Sequence changes in a minibinder against the ribosome maturation factor RimM

The target was RimM from Parasphaerochaeta coccoides, a protein that assists assembly of the small ribosomal subunit. All structures and outcomes here were computed, not measured: each effect came from comparing a structure prediction model's assessments of the interface.

Target sequence: MDVDRHMFATGMIKTPHGIRGEVKVVLFGDAPEWFKKLKNVELRSPDGKAIRTCKVETCRMTSRMLIVKFQEFDTPETARSVSGWEVWIPREKAAPLEKGEYYLSDLMGCNLTVDGQAVAHVVGFVDTVHPILLEVVASVDGRTYYVPFSAHFTGDVDVTGKTIVLTAPWVLA

Starting design, 71 residues: SLPEEVREAARKLLKENPNAEVIAVFAYDEDDGKPIYYILLKDKDKDTVSLYVYTGGTLEEIELDDFFRLR

The starting binder was modelled with three surfaces against RimM. On its first two strands, F26, Y28 and Y38 packed on target W170, while I23 met L133 and L40 met P148. On its third strand, V49 packed on V129 and L133, and the backbones of D47 and V49 hydrogen-bonded with that of H130. The third surface was the loop from I62 to F68 with the strand after it. There L64 and D66 met P131 and H152 or H130, D65 hydrogen-bonded to S150 and A151, and R71 formed a salt bridge with E86.

1. With F26Y + Y28F + L40F + F68Y, the binder was predicted to bind the target far less avidly, and the starting design remained the running best. Before the swaps, F26 and Y28 packed on W170, L40 packed on P148, and the backbone of F68 hydrogen-bonded with G100 and Y102. The mutant's placement was too uncertain for its new contacts to be read, so the cause stayed open. All four swaps kept or introduced an aromatic ring.

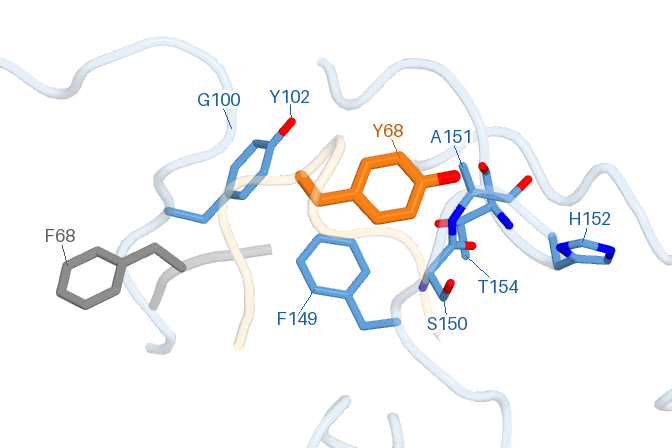
Close-up of F68Y laid onto the earlier design's pose, with the old side chain gray, the new one orange and target residues including G100, Y102 and F149 blue. Only one of the repeated predictions is pictured each time, with dashes for its possible hydrogen bonds; the text counts only contacts that most of the models share.

2. Binder with E63M + R71M: a far weaker predicted hit than the running best, which stayed the starting design. E63, in the loop, had made only marginal contact with H152. R71, near the end of the chain, had packed on target F28 and paired its charge with E86. Methionine carries no charge, so loss of that salt bridge may have contributed, although the model gave no dependable pose to confirm it.

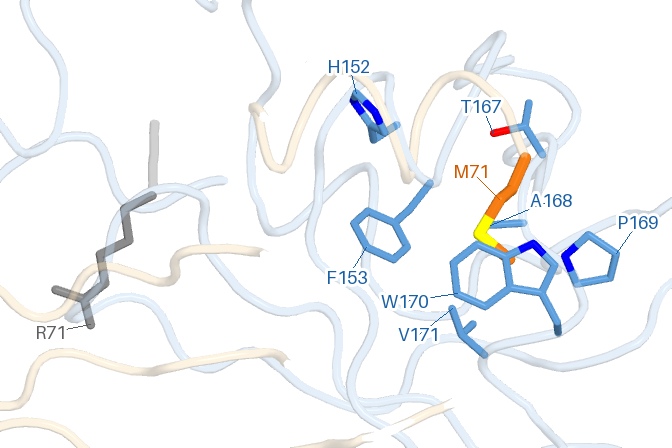
Close-up of R71M laid onto the earlier design's pose, with target residues including H152, F153 and W170.

3. Given V49E + D66W, the mutant was expected to fall far short of the running best in binding the target, so neither swap was kept. V49 had been packed on the apolar side chains of V129 and L133, and D66 had hydrogen-bonded to H130 beside P131. A likely reason is that glutamate placed a charge where an apolar side chain had sat. The new contacts could not be read with confidence, and the share due to D66W is unknown.

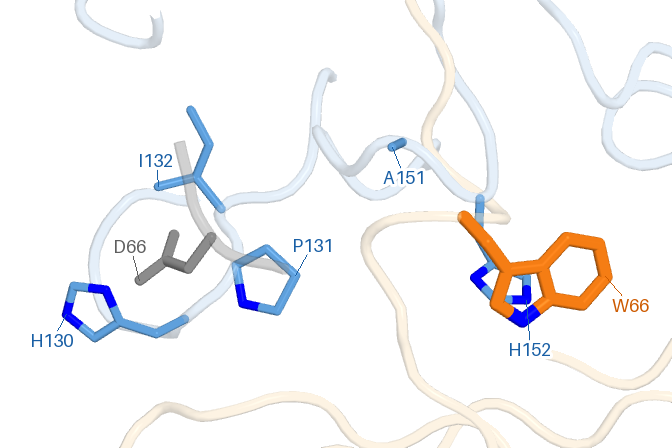
Close-up of D66W laid onto the earlier design's pose, with target residues H130, P131, I132, A151 and H152.

4. Per the model, binding after F26G + F68Y moved far upward relative to the running best, and both swaps were carried forward. G26 gave up nearly all of the packing that F26 had made on W170 and V171. Y68 packed on I132 and F149 in place of F68's contacts with G100, E101 and Y102. Nearby, Y28 gained P169 and L40 gained F153. Removing the bulky ring at 26 perhaps let neighbouring residues settle closer, but the two swaps were not separated.

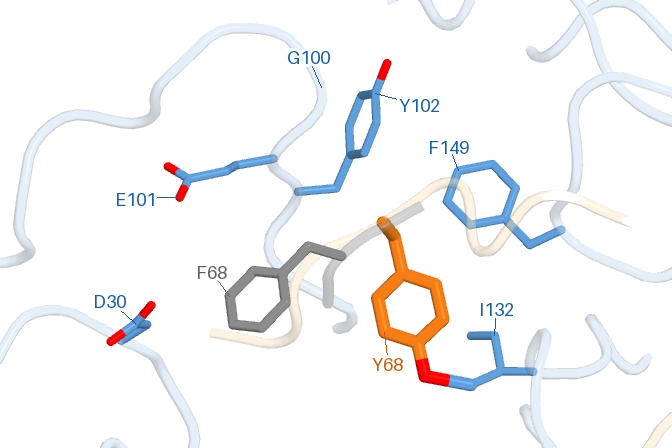
Close-up of F68Y, with target residues D30, G100, E101, Y102, I132 and F149.

5. If the binder was given Y28E + K42L + D47G, it was predicted to bind the target better, and the mutant became the running best. On strand 1, E28 kept only a slight touch on W170, where Y28 had packed on P169 and W170. On strand 2, L42 packed on L133 as well as V129. On strand 3, G47 retained the backbone hydrogen bond with H130. Exchanging a charged lysine for leucine suits two apolar neighbours, which may explain part of the gain.

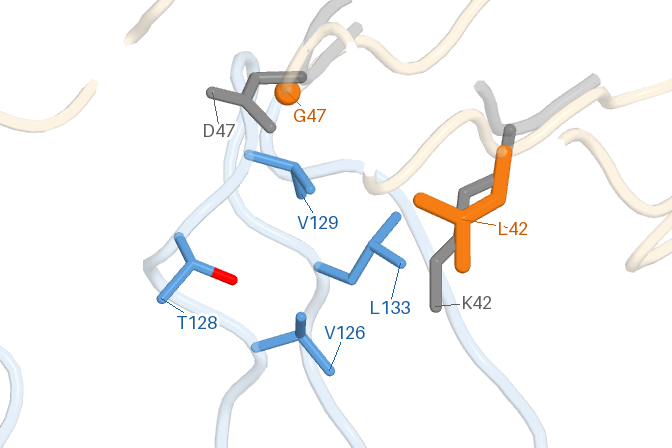
Close-up of D47G and K42L, with target residues V126, T128, V129 and L133.

6. The thing to know about Y38M + L64V + D65Y is that together they greatly weakened the predicted interaction with the target; the running best was unchanged. M38 still packed on W170. In the loop, the shorter V64 lost H152 but kept P131 and F153. Y65 kept its backbone hydrogen bond to S150 but lost the side-chain hydrogen bonds that D65 had made to S150 and to the backbone of A151. Those lost polar contacts are a plausible cause.

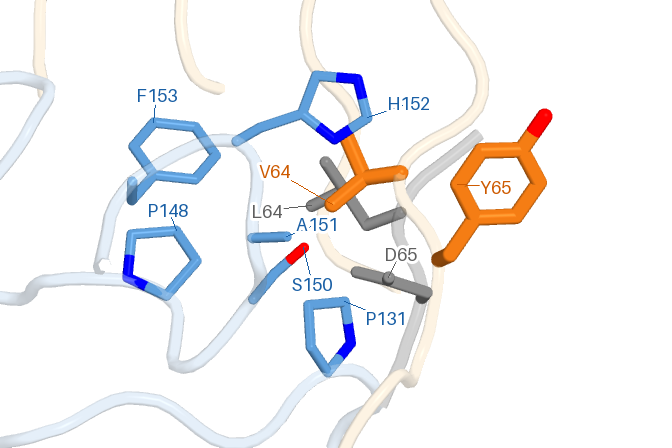
Close-up of L64V and D65Y, with target residues P131, P148, S150, A151, H152 and F153.

7. With L64M + D66Y + F67W + L70I, the binder was predicted to bind the target less avidly, and the running best stood. M64 held all of L64's contacts and added S150, and Y66 still hydrogen-bonded to H130. W67 lost F149, S150 and A151, leaving a faint touch on G100. On the last strand, I70 traded G29, L97 and Y103 for L104, I132 and F149. The contacts do not single out a cause.

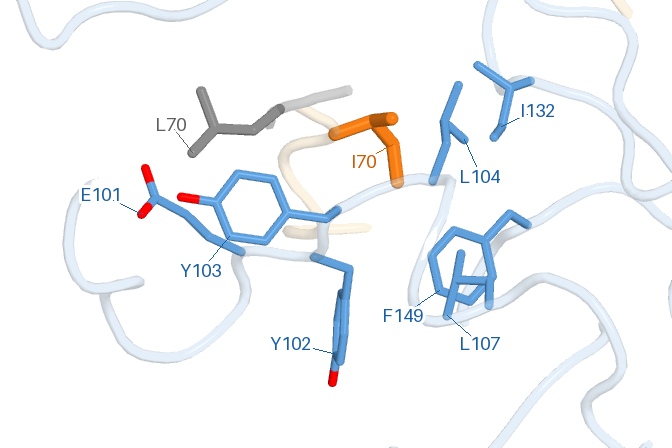
Close-up of L70I, with target residues including Y102, Y103, L104, I132 and F149.

8. Binder with A27P + F67S: a predicted hit comparable to the running best, which was retained. On strand 1, A27 had no steady target contact, and P27 only brushed W170. In the loop, S67 gave up F67's packing on F149, S150 and A151. Elsewhere A24 gained W170, and V49 gained H130 and P131. These gains may have offset the lost ring contacts.

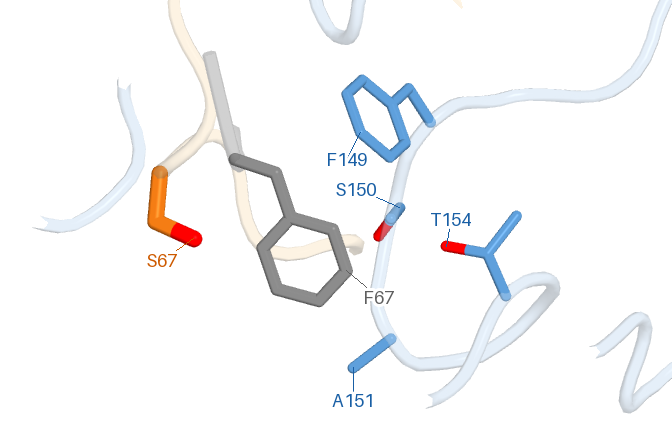
Close-up of F67S, with target residues F149, S150, A151 and T154.

9. Given L64A + D65E + R69E, the mutant was expected to fall far short of the running best in binding the target, and none of the swaps was kept. A64 lost L64's packing on P131, H152 and F153. E65 lost every hydrogen bond D65 had made to S150 and A151, despite carrying the same charge. E69 still packed on E101 and gained backbone hydrogen bonds with G100 and Y102. Alanine is probably too small to fill leucine's place, and like charges at 69 and E101 may have added to the loss.

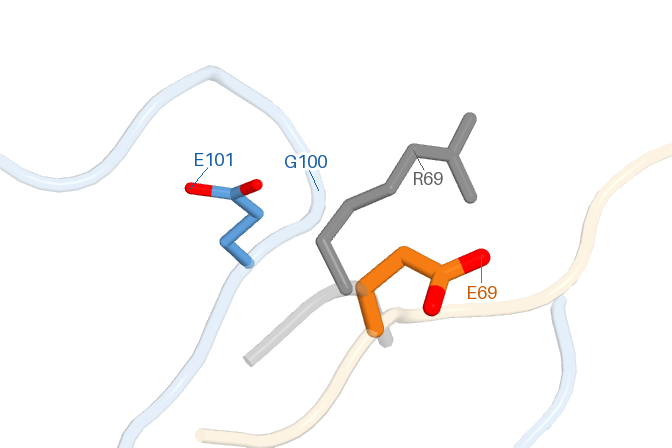
Close-up of R69E, with target residues G100 and E101.

10. Per the model, binding after I23L + A27P + Y38G + F67S moved upward relative to the running best, and all four swaps were carried forward. L23 packed on Y146 as well as L133. G38 kept only a trace of Y38's contact with W170, while A24 came to pack on W170 and V171. P27 and S67 again made only faint contacts. Since A27P + F67S alone had changed little, the gain probably depended on I23L, Y38G or both.

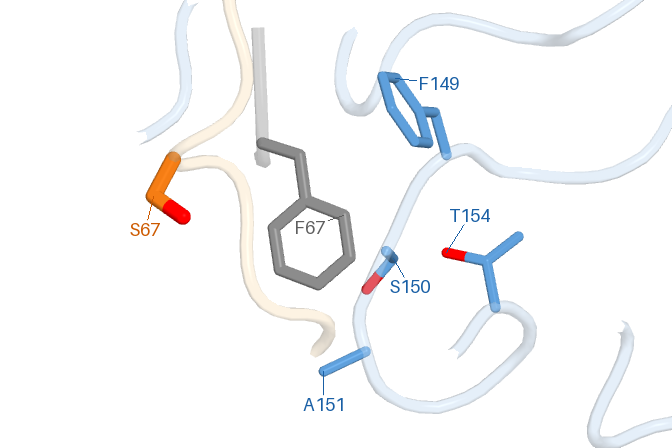
Close-up of F67S, with target residues F149, S150, A151 and T154.

11. If the binder was given P27I + G47L + D66W + R69N, it was predicted to bind the target worse, so the running best held. I27 still only grazed W170. L47 kept the backbone hydrogen bond with H130 and added packing on V129, and N69 kept its backbone hydrogen bonds with G100 and Y102. W66, however, lost the hydrogen bond to H130 and the packing on H130 and P131. That loss is the clearest candidate for the decline.

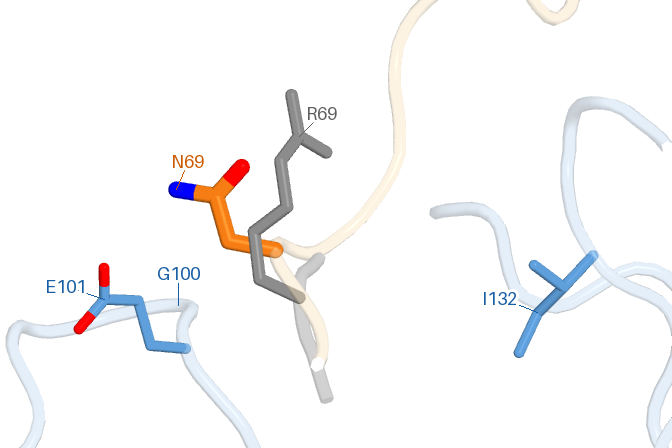
Close-up of R69N, with target residues G100, E101 and I132.

12. The thing to know about Y68N + L70V is that they left the predicted interaction with the target about as it was; the running best was retained. N68 lost Y68's packing on G100, Y102 and S150, but stayed on F149 and hydrogen-bonded to its backbone. V70 kept L104, F125 and I132 and added L107. Valine is apolar like leucine, which probably explains why it was tolerated there.

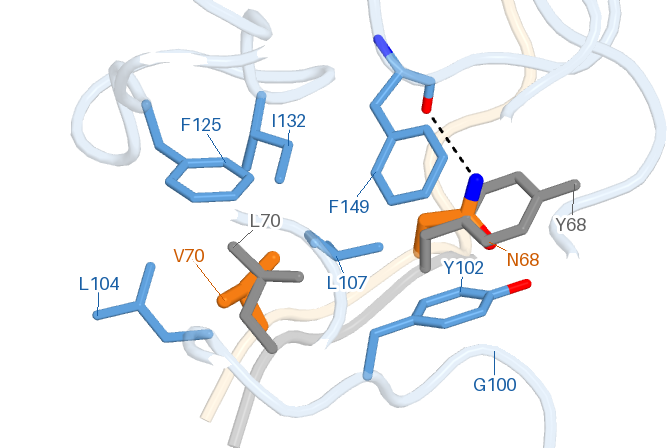
Close-up of L70V and Y68N, with target residues including G100, Y102, L104, F125 and F149.

13. With E28R + L51M + D65K, the binder was predicted to bind the target less avidly, and the running best stood. R28 still packed on W170 but lost E28's hydrogen bond to H152. M51 kept all of L51's packing on H152, F153 and W170. K65 lost D65's backbone hydrogen bond to S150, though S67 gained contacts with S150 and A151. The lost hydrogen bonds at 28 and 65 may both have contributed.

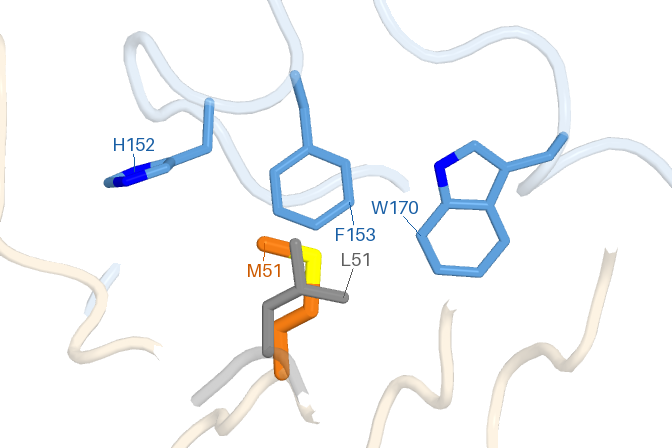
Close-up of L51M, with target residues H152, F153 and W170.

14. Binder with G26W + E28Q + R71Y: a far weaker predicted hit than the running best, which was kept. W26 packed on F153, W170 and V171, and Y71 added F28, G29 and L97 to its packing. Against that, Q28 lost the hydrogen bond to H152, Y71 lost R71's salt bridge with E101, and A24 lost W170 and V171. The uncharged tyrosine could not replace the salt bridge, but the contacts do not fully explain so large a drop.

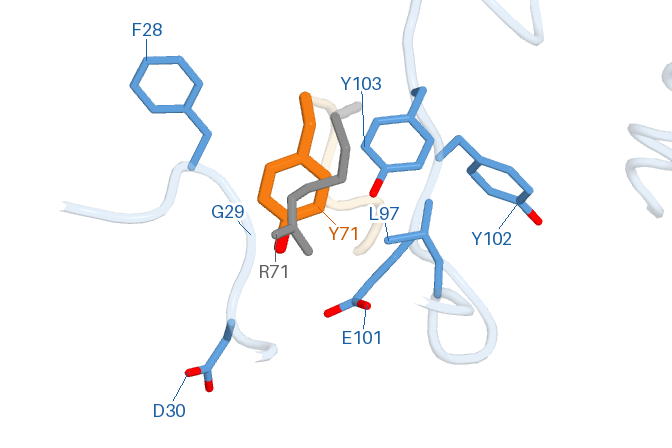
Close-up of R71Y, with target residues including F28, G29, L97, E101 and Y103.

15. Given L23F + T48L + R71S, the mutant was expected to fall short of the running best in binding the target, and its swaps were dropped. F23 kept L133 and Y146, and L48 touched V129 and H130 as lightly as T48 had. S71 lost the salt bridge with E101, the packing on E101 and Y103, and the backbone hydrogen bond with L104. Serine is small and uncharged, so the loss at 71 is the likeliest reason.

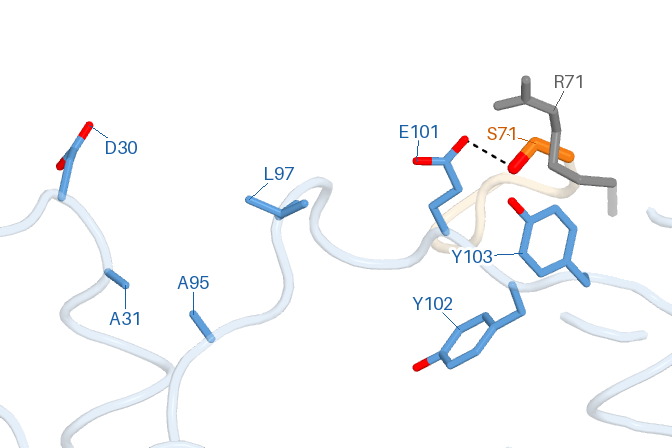
Close-up of R71S, with target residues including L97, E101, Y102 and Y103.

The overall best was therefore the mutant from paragraph 10, predicted to bind far better than the starting design. It carried I23L, F26G, A27P, Y28E, Y38G, K42L, D47G, F67S and F68Y.

Final design: SLPEEVREAARKLLKENPNAEVLAVGPEDEDDGKPIYGILLLDKDKGTVSLYVYTGGTLEEIELDDSYRLR

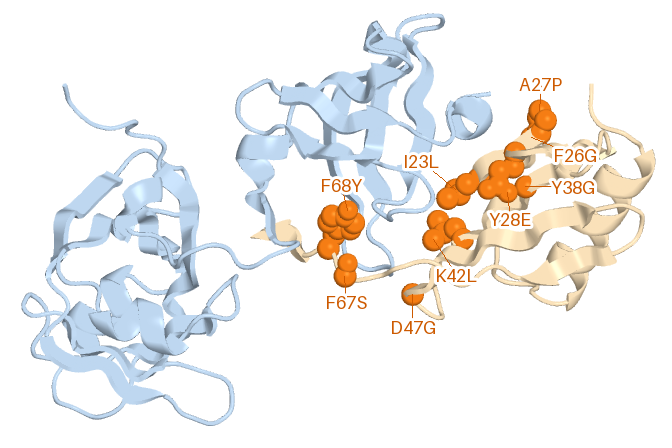
The whole final complex, with the target pale blue, the binder pale orange and the side chains that differ from the start shown as orange spheres.

Every mutant combined swaps, so these lessons describe what the predictions favor, not proven effects of single residues. The target's apolar patch around V129, L133 and Y146 favors apolar side chains at binder positions 23, 42 and 49; a charge at 49 appeared only in a far weaker mutant. Position 70, against L104, F125 and I132, also favors an apolar residue, and valine served about as well as leucine.

Around W170, the predictions favor little bulk at 26 and 38, with A24 and L51 making the contact. Glutamate at 28 adds a hydrogen bond to H152, which neither arginine nor glutamine kept. In the loop, leucine at 64 and aspartates at 65 and 66 are the safest choices: every replacement tried there came in a weaker mutant, though never alone. Position 67 tolerates serine, and 68 accepts tyrosine or asparagine.

At the end of the chain, arginine at 71 is favored for its salt bridge with E101; methionine, tyrosine and serine there all came with losses. The things to avoid are a charge against the V129 and L133 patch, large aromatic rings at 26, and swaps that give up the polar contacts with H130, S150 or E101. More contacts alone did not ensure a better prediction, as G26W + E28Q + R71Y showed.